The binder covers a largely helical surface of an abortive infection family protein from Parabacteroides. Isoleucine, leucine and aromatic side chains form a hydrophobic strip there, bordered by polar and charged residues.

Target sequence: MEKLKKLIEQYKYWSKLSVFIERIEMNLAVDFSISMENTKSLLEAVGKEICKYHGKELVKRSTVQGIVKNAFSAMGYSNDHYAIQISTALGTIAQHVATIRNQIGTNSHGKTLDQLEERNNLIDEVSRDLLIDSTELTCCFLIRMFENQRIEKVLEEKKSKLEYFEAADFNEYWDDQYGEFTMAEYSYSASEILYNVDEEAFLKEYKNFKENSDDKN

Starting binder: SEERKRKFASALLLFLSFFVKLSRRFGGDEESQEFIEEFAKKIIKIASHIFPDEEFKKAIKEIRKILKQ

Predicted complex (target, then binder):
Amino acid sequence: MEKLKKLIEQYKYWSKLSVFIERIEMNLAVDFSISMENTKSLLEAVGKEICKYHGKELVKRSTVQGIVKNAFSAMGYSNDHYAIQISTALGTIAQHVATIRNQIGTNSHGKTLDQLEERNNLIDEVSRDLLIDSTELTCCFLIRMFENQRIEKVLEEKKSKLEYFEAADFNEYWDDQYGEFTMAEYSYSASEILYNVDEEAFLKEYKNFKENSDDKN
Amino acid sequence: SEERKRKFASALLLFLSFFVKLSRRFGGDEESQEFIEEFAKKIIKIASHIFPDEEFKKAIKEIRKILKQ
Repeated sequence: MEKLKKLIEQYKYWSKLSVFIERIEMNLAVDFSISMENTKSLLEAVGKEICKYHGKELVKRSTVQGIVKNAFSAMGYSNDHYAIQISTALGTIAQHVATIRNQIGTNSHGKTLDQLEERNNLIDEVSRDLLIDSTELTCCFLIRMFENQRIEKVLEEKKSKLEYFEAADFNEYWDDQYGEFTMAEYSYSASEILYNVDEEAFLKEYKNFKENSDDKN
Repeated sequence: SEERKRKFASALLLFLSFFVKLSRRFGGDEESQEFIEEFAKKIIKIASHIFPDEEFKKAIKEIRKILKQ
């Protein structure tokens, strides 16, 4: 799982996934059923974290396919046929690999096995590798989508976040028009009220003010 | 057993097809493309074991289509 290991080195937010990766790799030759259960746990961890970040609530006993589907939906791809088809295909791959004997790759016994038995053992190994690879591909993609969206959101927040004191010219203009409001011994300017009560409206009016000021100059 | 093996191969081809489309929509890099190609080589190995020669040739043609889309 070298691609996923590189990815979680790049994005340290995901470093807690290393425990699942280690369990998968440690058990590949010893007990693949443990490796397989940890692929499920890995997909659950990634999918649940994405859903948690976007505030999407999951049912307590969600399936891995449901968690993966909901992770795509949380990132804005709820109508994408791809998310459903990838999730379904993963389930089918896992179901088939679950029917494969949990065999250790060292067959020192039965050297009298025919060539057909040796071919079937090789195909079983490749089939297990394909489950691990499909899990890794899915996790890497989900994490890259998540990190790209998270970075874009942080950049948009920096661009749109206007501190009250940065708008001094607008604050003076607005207060000149609407004055201040007094409640008991407390007094608040109109610009303070607008900023704290409806920041979206404040930003809209600020932009209109700046556009008109630039036009005059 | 044969039905289950065919279902498995079909799931691998569908996974490859949809994952390639999804990856390209969101800007796959060279490292991701290399991984997808390695994955496809393993699918070819499975398909050669599961399918008779005629079906195997169709599967190879489909994989080439998927990788070039």

All structures and outcomes are computed, not measured, so each verdict on binding is a prediction from a modelled interface. The binder is a 69-residue miniprotein that meets the target with its first two helices. Each design is made from, and compared with, the template, meaning the best design so far.

## Design 1: Phe39Tyr

Phe39Tyr, in the binder's second helix, leaves predicted affinity about the same. The ring stays against target Leu130, Asp133 and Ser134, gaining a hydrogen bond to Ser134 and losing Leu137. The polar gain may offset the hydrophobic loss. The template keeps Phe39.

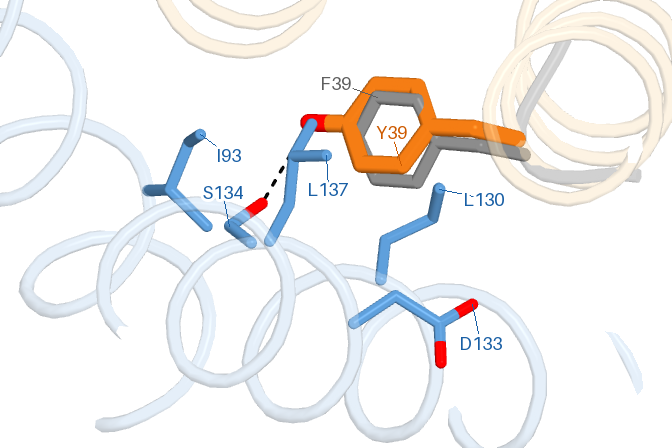
Phe39Tyr, with the old side chain gray, the new one orange, and target residues including Leu130, Ser134 and Leu137 blue. The close-ups each come from a single predicted structure, whose polar contacts are dashed; only those that persist from model to model count as bonds in the text.

## Design 2: Arg25Leu

Arg25Leu, in the first helix, is disfavored by the calculation. Arginine forms a salt bridge with target Asp80, whereas leucine only grazes target Tyr77. Losing the charge pair with little packing in return probably explains the result, and Arg25 stays.

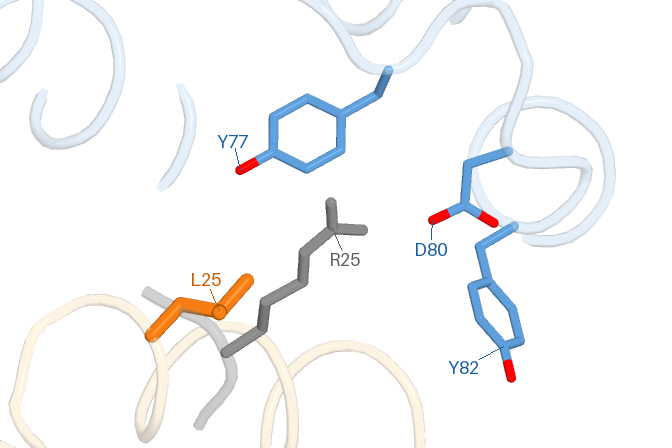
Arg25Leu beside target Tyr77, Asp80 and Tyr82.

## Design 3: Lys7Arg

With Lys7Arg in the first helix, the modelled interface deteriorates. Lysine rests on target Thr92, while arginine keeps the charge but hardly reaches that residue. Contacts elsewhere shift both ways and offer no clear explanation. The edit is dropped.

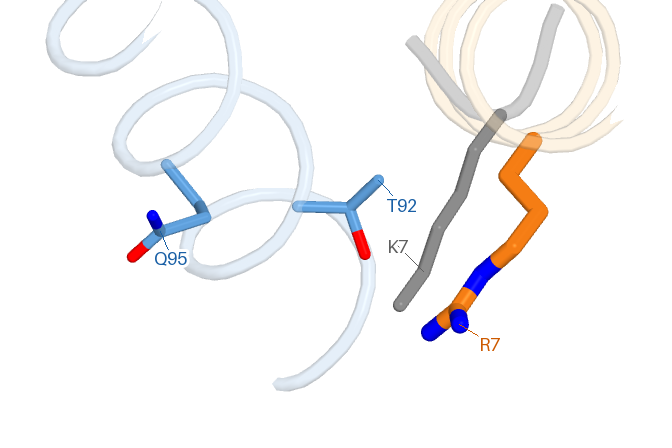
Lys7Arg near target Thr92 and Gln95.

## Design 4: Phe8Lys, Phe18Leu, Phe19Asp, Leu22Met

Together, Phe8Lys, Phe18Leu, Phe19Asp and Leu22Met are expected to reduce affinity greatly, and none is kept. No reliable bound arrangement emerges. In the template these first-helix residues cover hydrophobic surface, including target Ile93, Ile86, Leu137 and Phe141. Burying charges at binder positions 8 and 19 is plausibly costly, though the edits cannot be judged separately.

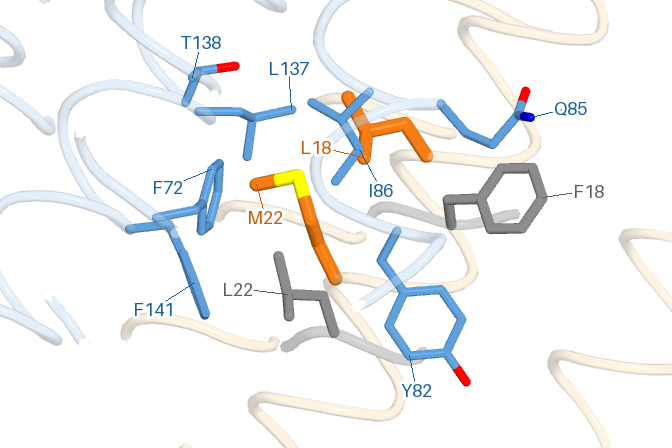
Leu22Met and Phe18Leu, laid onto the template's pose, near target Tyr82, Ile86 and Phe141.

## Design 5: Phe8Ser, Phe19Trp, Glu31Trp, His49Ile

The calculation strongly disfavors the combination of Phe8Ser, Phe19Trp, Glu31Trp and His49Ile. Serine hydrogen-bonds to target His96 but gives up Ile93 and Ser127, and binder Trp31 trades salt bridges with target Lys3 and Lys6 for packing against Cys140 and Arg144. Binder Trp19 and Ile49 retain their predecessors' partners, so positions 8 and 31 seem the likelier causes. The template stands.

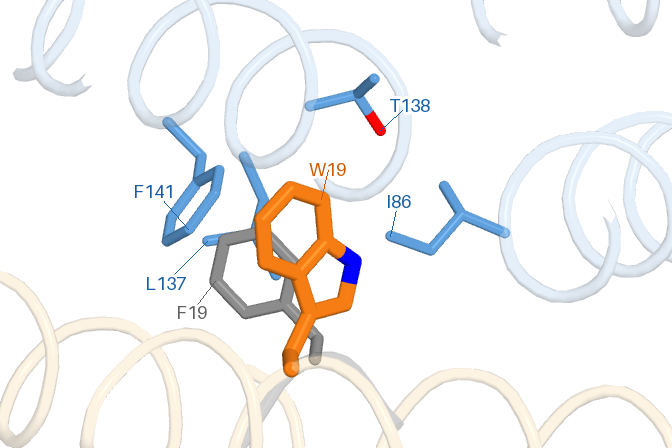
Phe19Trp among target Ile86, Leu137, Thr138 and Phe141.

## Design 6: Ala11Met

Ala11Met makes the modelled interface deteriorate sharply. Alanine's methyl group, on the first helix, lies against target Thr92, and with methionine the binder can no longer be placed with confidence. The longer side chain probably lacks room where the two proteins approach closely. Ala11 stays.

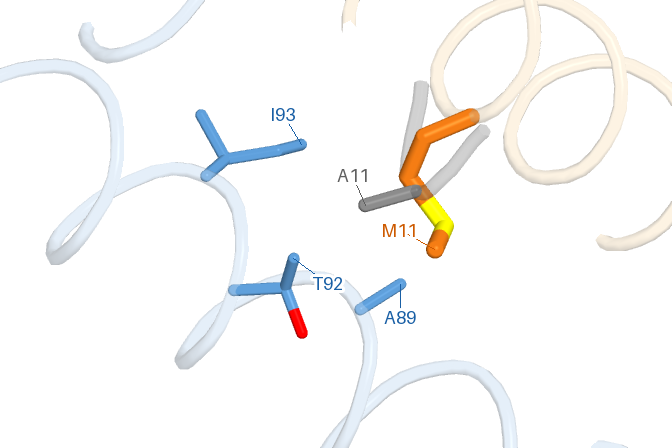
Ala11Met facing target Ala89, Thr92 and Ile93.

## Design 7: Phe8Asn, Phe15Leu, Leu22Trp, Ser23Asp

Phe8Asn, Phe15Leu, Leu22Trp and Ser23Asp are jointly disfavored by the calculation and are discarded. Binder Phe15 spans target Ile86, Ala89, Leu90, Ile93, Ser134 and Leu137, of which leucine retains only Ile86. Binder Asn8 merely brushes target Thr92, Trp22 shifts toward target Cys140, and Asp23 finds no lasting partner. Thinner hydrophobic packing along the first helix is a likely shared cause.

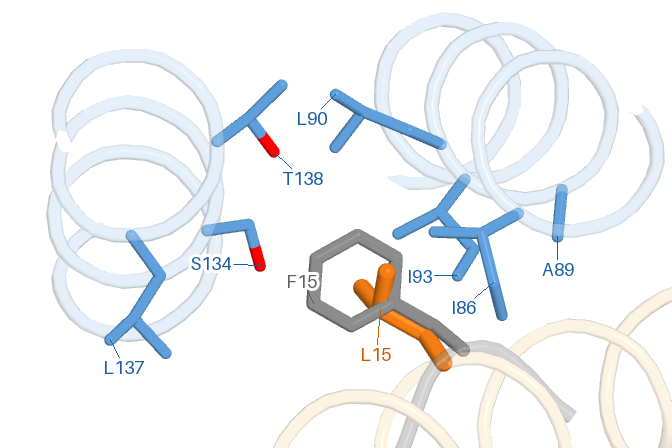
Phe15Leu surrounded by target Ile86, Leu90, Ile93 and Leu137.

## Design 8: Lys7Val

Lys7Val makes no appreciable difference to the modelled interface, so the template retains lysine. Valine, like arginine earlier, all but loses target Thr92. That contact therefore looks dispensable, and its loss is unlikely to be why arginine fares worse.

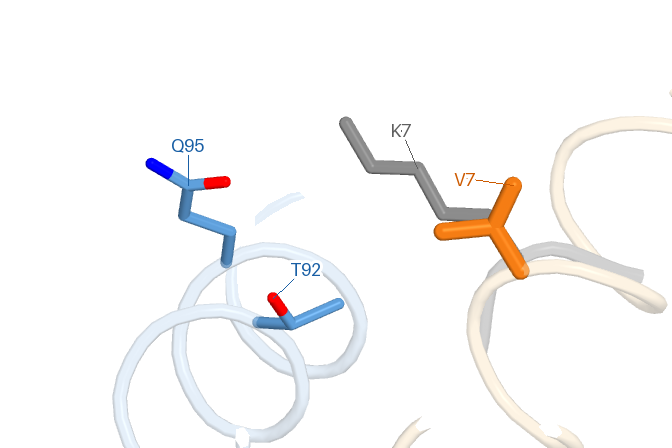
Lys7Val near target Thr92 and Gln95.

## Design 9: Arg4Glu, Lys7Arg, Leu22Arg, Arg25Gly

Combining Arg4Glu, Lys7Arg, Leu22Arg and Arg25Gly is expected to reduce affinity. Binder Arg22 takes over the salt bridge to target Asp80 that glycine cannot make, but abandons target Phe72 and Ile86. Binder Glu4 loses target Thr99. Since Lys7Arg is unfavorable by itself, the cost of these other changes is uncertain. The template is unchanged.

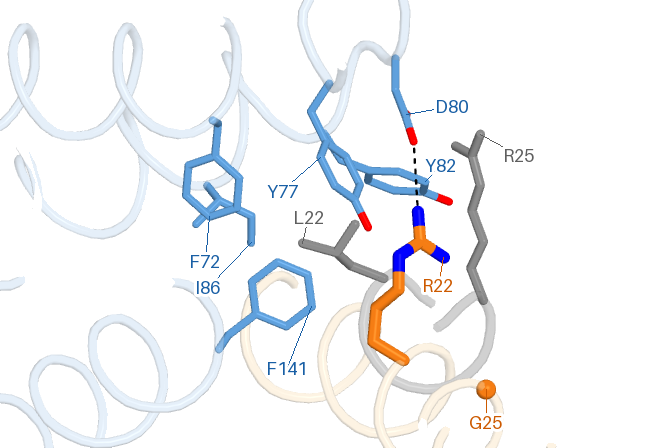
Leu22Arg and Arg25Gly with target Phe72, Asp80, Tyr82 and Phe141.

## Design 10: Phe8Leu

With Phe8Leu, the modelled interface improves, and this design becomes the template. Leucine holds on to target Ile93 and His96 while releasing Ser127. Nearby, binder Lys7 reaches target His96, and binder Lys5 hydrogen-bonds to target Asn120, although it also nears the like-charged Arg119. A smaller side chain that is still hydrophobic may let this end of the first helix settle better.

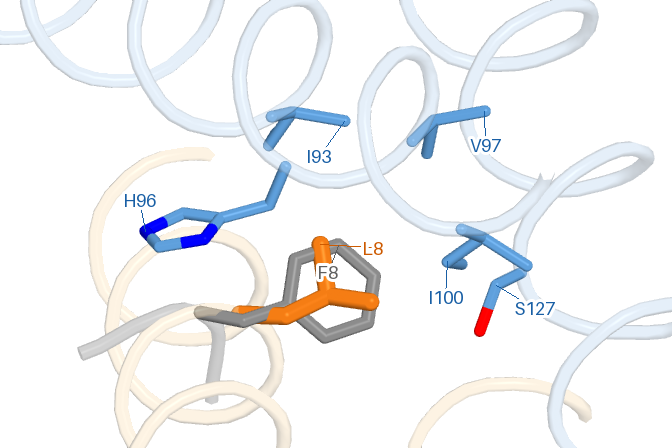
Phe8Leu among target Ile93, His96, Val97, Ile100 and Ser127.

## Design 11: Lys5Ser, Ala11Leu, Phe18Trp, Lys45Trp

The calculation disfavors Lys5Ser, Ala11Leu, Phe18Trp and Lys45Trp as a set. The larger side chains all touch more of the target, with binder Leu11 adding target Ile93 and His96. However, binder Leu8 loses target His96, binder Phe15 loses target Leu137, and the hydrogen bond from position 5 disappears. Extra bulk may be displacing existing packing. None of the edits is carried forward.

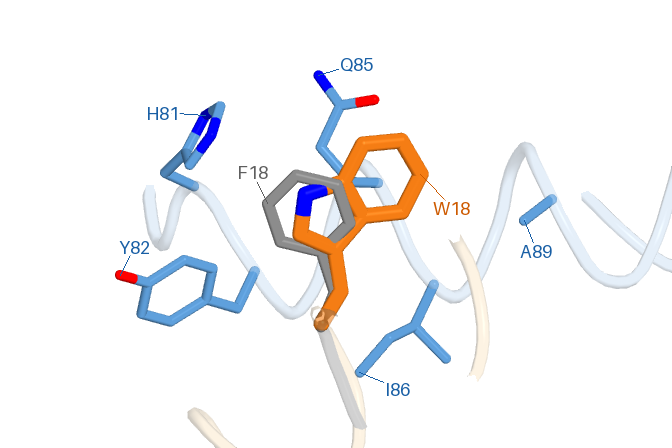
Phe18Trp against target Tyr82, Gln85, Ile86 and Ala89.

## Design 12: Arg4Val, Lys5Pro, Leu22Ala, Phe26Ala

Arg4Val, Lys5Pro, Leu22Ala and Phe26Ala together are expected to enhance affinity, and all enter the template. Valine and proline both meet target Ile100, and the positive charge close to target Arg119 is gone. Proline is generally tolerated near the start of a helix, as it is placed here.

At the helix's other end, the alanines give up some hydrophobic contacts, but binder Ala22 gains a backbone hydrogen bond with target Tyr77, and binder Ala26 still touches target Phe141. Smaller residues at both ends may seat the helix more closely, though no single edit can be credited.

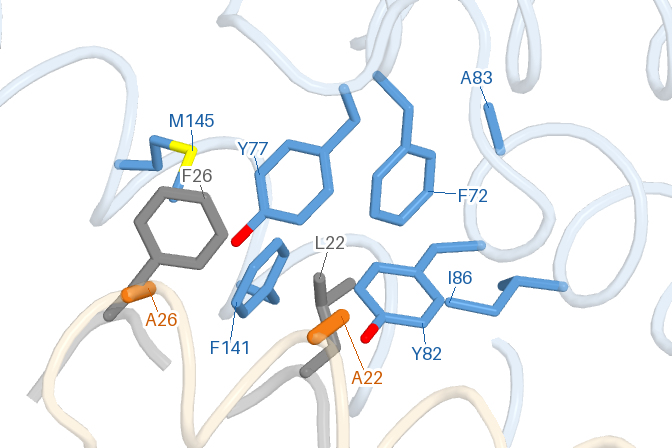
Leu22Ala and Phe26Ala near target Tyr77, Tyr82, Phe141 and Met145.

## Design 13: Val4Phe

Val4Phe is disfavored by the calculation. The ring keeps valine's partners, target His96, Thr99 and Ile100, and adds Gln103, yet binder Pro5 and Leu8 both lose target Ile100. The bulkier residue seems to gain its contact at its neighbors' expense, and Val4 stays.

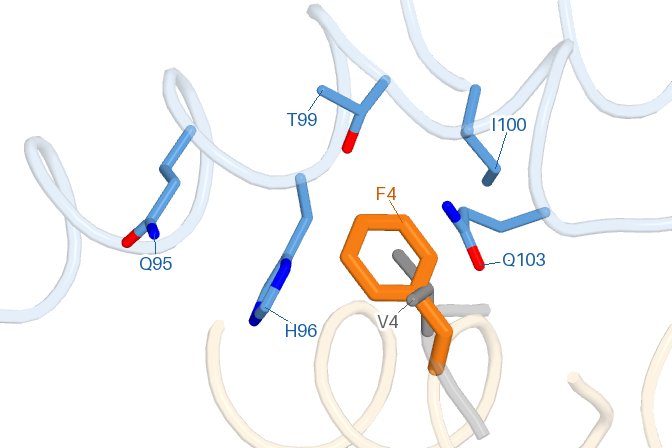
Val4Phe beside target His96, Thr99, Ile100 and Gln103.

## Design 14: Glu2Tyr, Phe18Ser, Ala22Leu, Ile46Asn

With Glu2Tyr, Phe18Ser, Ala22Leu and Ile46Asn, the modelled interface deteriorates. Tyrosine forfeits the salt bridge to target Arg119, serine replaces a broad ring while hydrogen-bonding to target Gln85, and asparagine keeps target Val126 but loses Ile123, Ser127 and Leu130. Binder Leu22 regains hydrophobic partners, while binder Arg25 loses target Gly76 and Tyr77. Any of these losses could contribute, and the template stands.

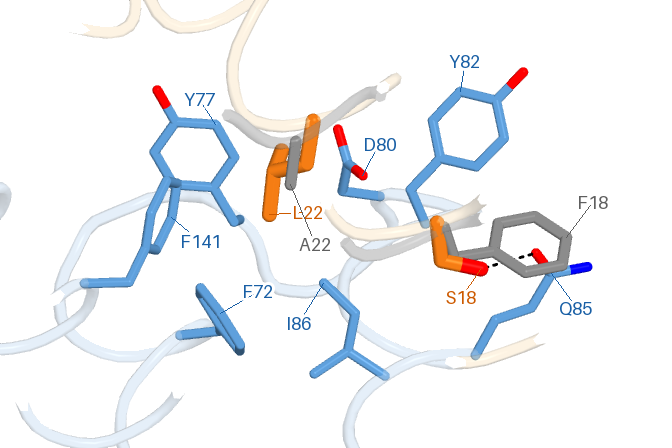
Ala22Leu and Phe18Ser with target Tyr77, Tyr82, Gln85 and Ile86.

## Design 15: Lys7Pro, Leu8Glu, Lys21Glu, Phe39Leu

The set Lys7Pro, Leu8Glu, Lys21Glu and Phe39Leu is expected to reduce affinity severely and is dropped. The model gives no dependable placement, so only the old contacts offer clues. Glutamate would put a charge where leucine meets target Ile93, Val97 and Ile100, and a proline further into the first helix could distort it.

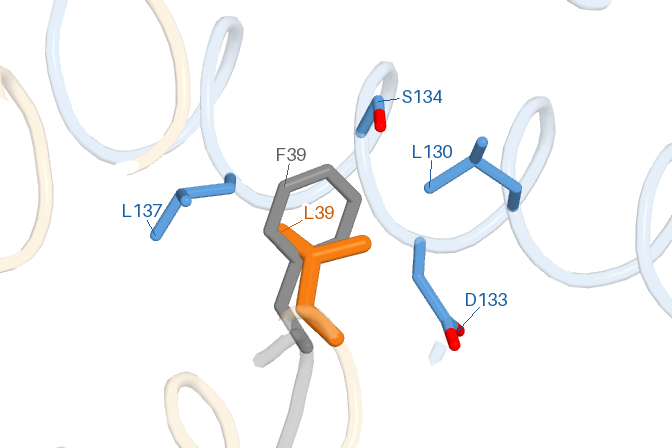
Phe39Leu facing target Leu130, Asp133, Ser134 and Leu137.

## Design 16: Lys21Ile, Phe35Asp, Ile43Leu, Ile46Val

Lys21Ile, Phe35Asp, Ile43Leu and Ile46Val are collectively disfavored by the calculation. Binder Asp35 forms salt bridges with target Lys3 and Arg144 but loses the ring's contacts with Asp133, Glu136 and Leu137. The shorter binder Val46 no longer reaches target Ile123 or Ser127. The new charge pairs apparently do not make up for reduced packing, and the edits are not kept.

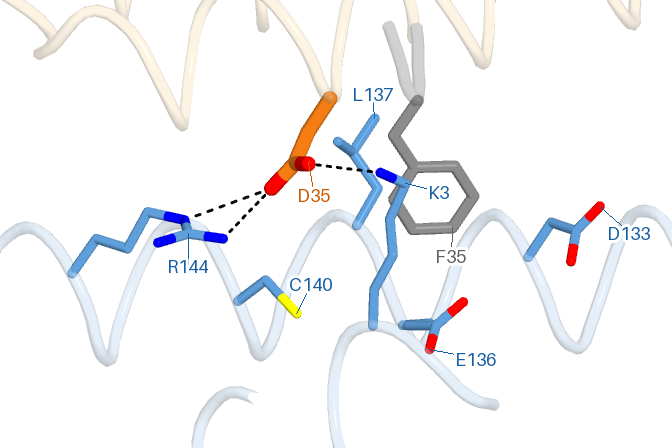
Phe35Asp among target Lys3, Glu136, Leu137 and Arg144.

## Design 17: Glu2Asn

Glu2Asn is neither favored nor disfavored by the calculation. The salt bridge from the binder's N-terminal end to target Arg119 disappears with nothing in its place, suggesting that this peripheral pair contributes little. The template keeps Glu2.

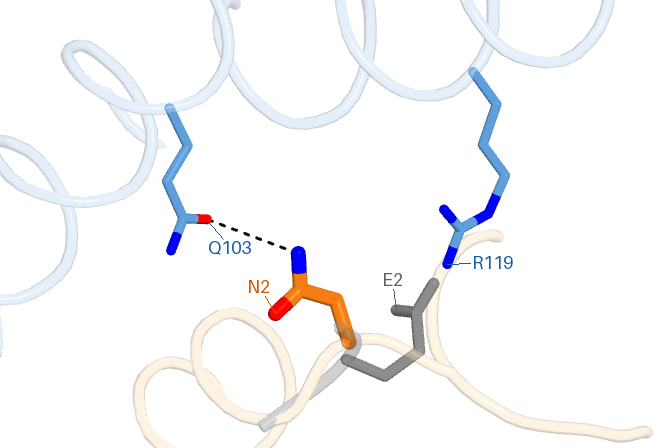
Glu2Asn near target Gln103 and Arg119.

## Design 18: Glu2Asn, Lys7Gln, Phe15Gly, Glu31Lys

Under Glu2Asn, Lys7Gln, Phe15Gly and Glu31Lys, the modelled interface deteriorates drastically, leaving no trustworthy bound structure. Glycine removes the central ring and tends to weaken a helix, while binder Lys31 reverses a charge that pairs with target Lys6 and Arg144. Both are plausible causes, whereas Glu2Asn alone is neutral. The template is retained.

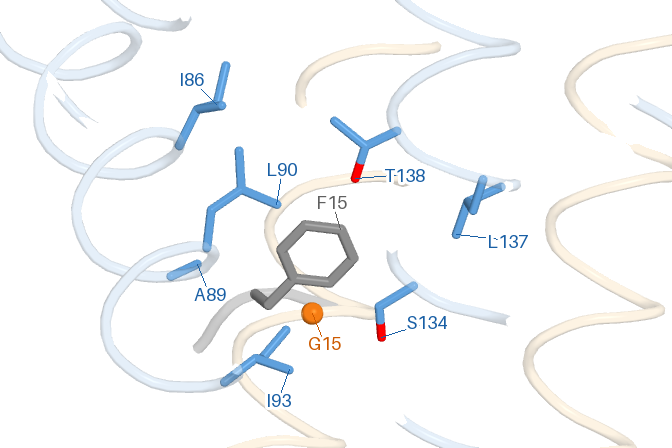
Phe15Gly opposite target Ile86, Ala89, Leu90, Ile93 and Leu137.

## What the target wants

The best design overall is design 12, which carries Arg4Val, Lys5Pro, Phe8Leu, Leu22Ala and Phe26Ala. The calculation strongly favors it over the start and models its interface with confidence.

Final binder: SEEVPRKLASALLLFLSFFVKASRRAGGDEESQEFIEEFAKKIIKIASHIFPDEEFKKAIKEIRKILKQ

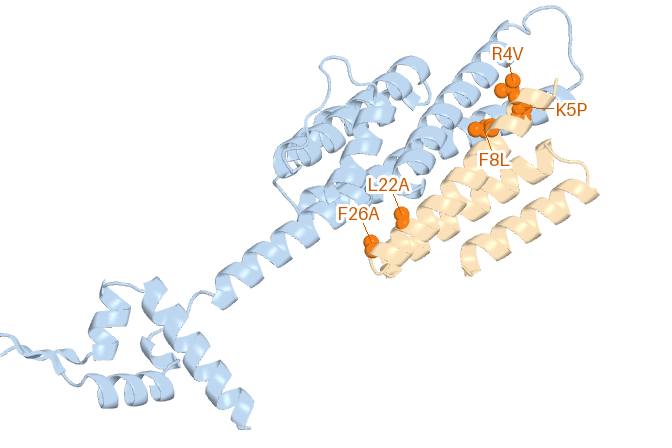
The final complex, with the target pale blue, the binder pale orange, and side chains that differ from the start as orange spheres.

The predictions favor a continuous hydrophobic face across both binder helices. Phe15 lies at its center, with Leu12, Phe18 and Phe19 alongside, covering the target strip around Ile86, Ile93 and Leu137. Binder Phe35, Phe39 and Ile46 extend the face along the second helix, and tyrosine is tolerated at 39. Support for this core comes mostly from contacts and combined edits, so each residue's share is uncertain.

Elsewhere on the first helix, the predictions favor compact nonpolar side chains. Single edits support leucine over phenylalanine at 8, valine over phenylalanine at 4, and alanine over methionine at 11. Pro5, Ala22 and Ala26 are favored as part of a group. Among charges, binder Arg25 opposite target Asp80 has the clearest support, and binder Glu31 and Lys42 also meet complementary partners. Position 2 tolerates asparagine, and position 7 accepts valine but fares worse with arginine.

The predictions argue against charged or small polar residues in the hydrophobic face, against removing the central ring, and against added bulk that wins local contacts while loosening those of its neighbors.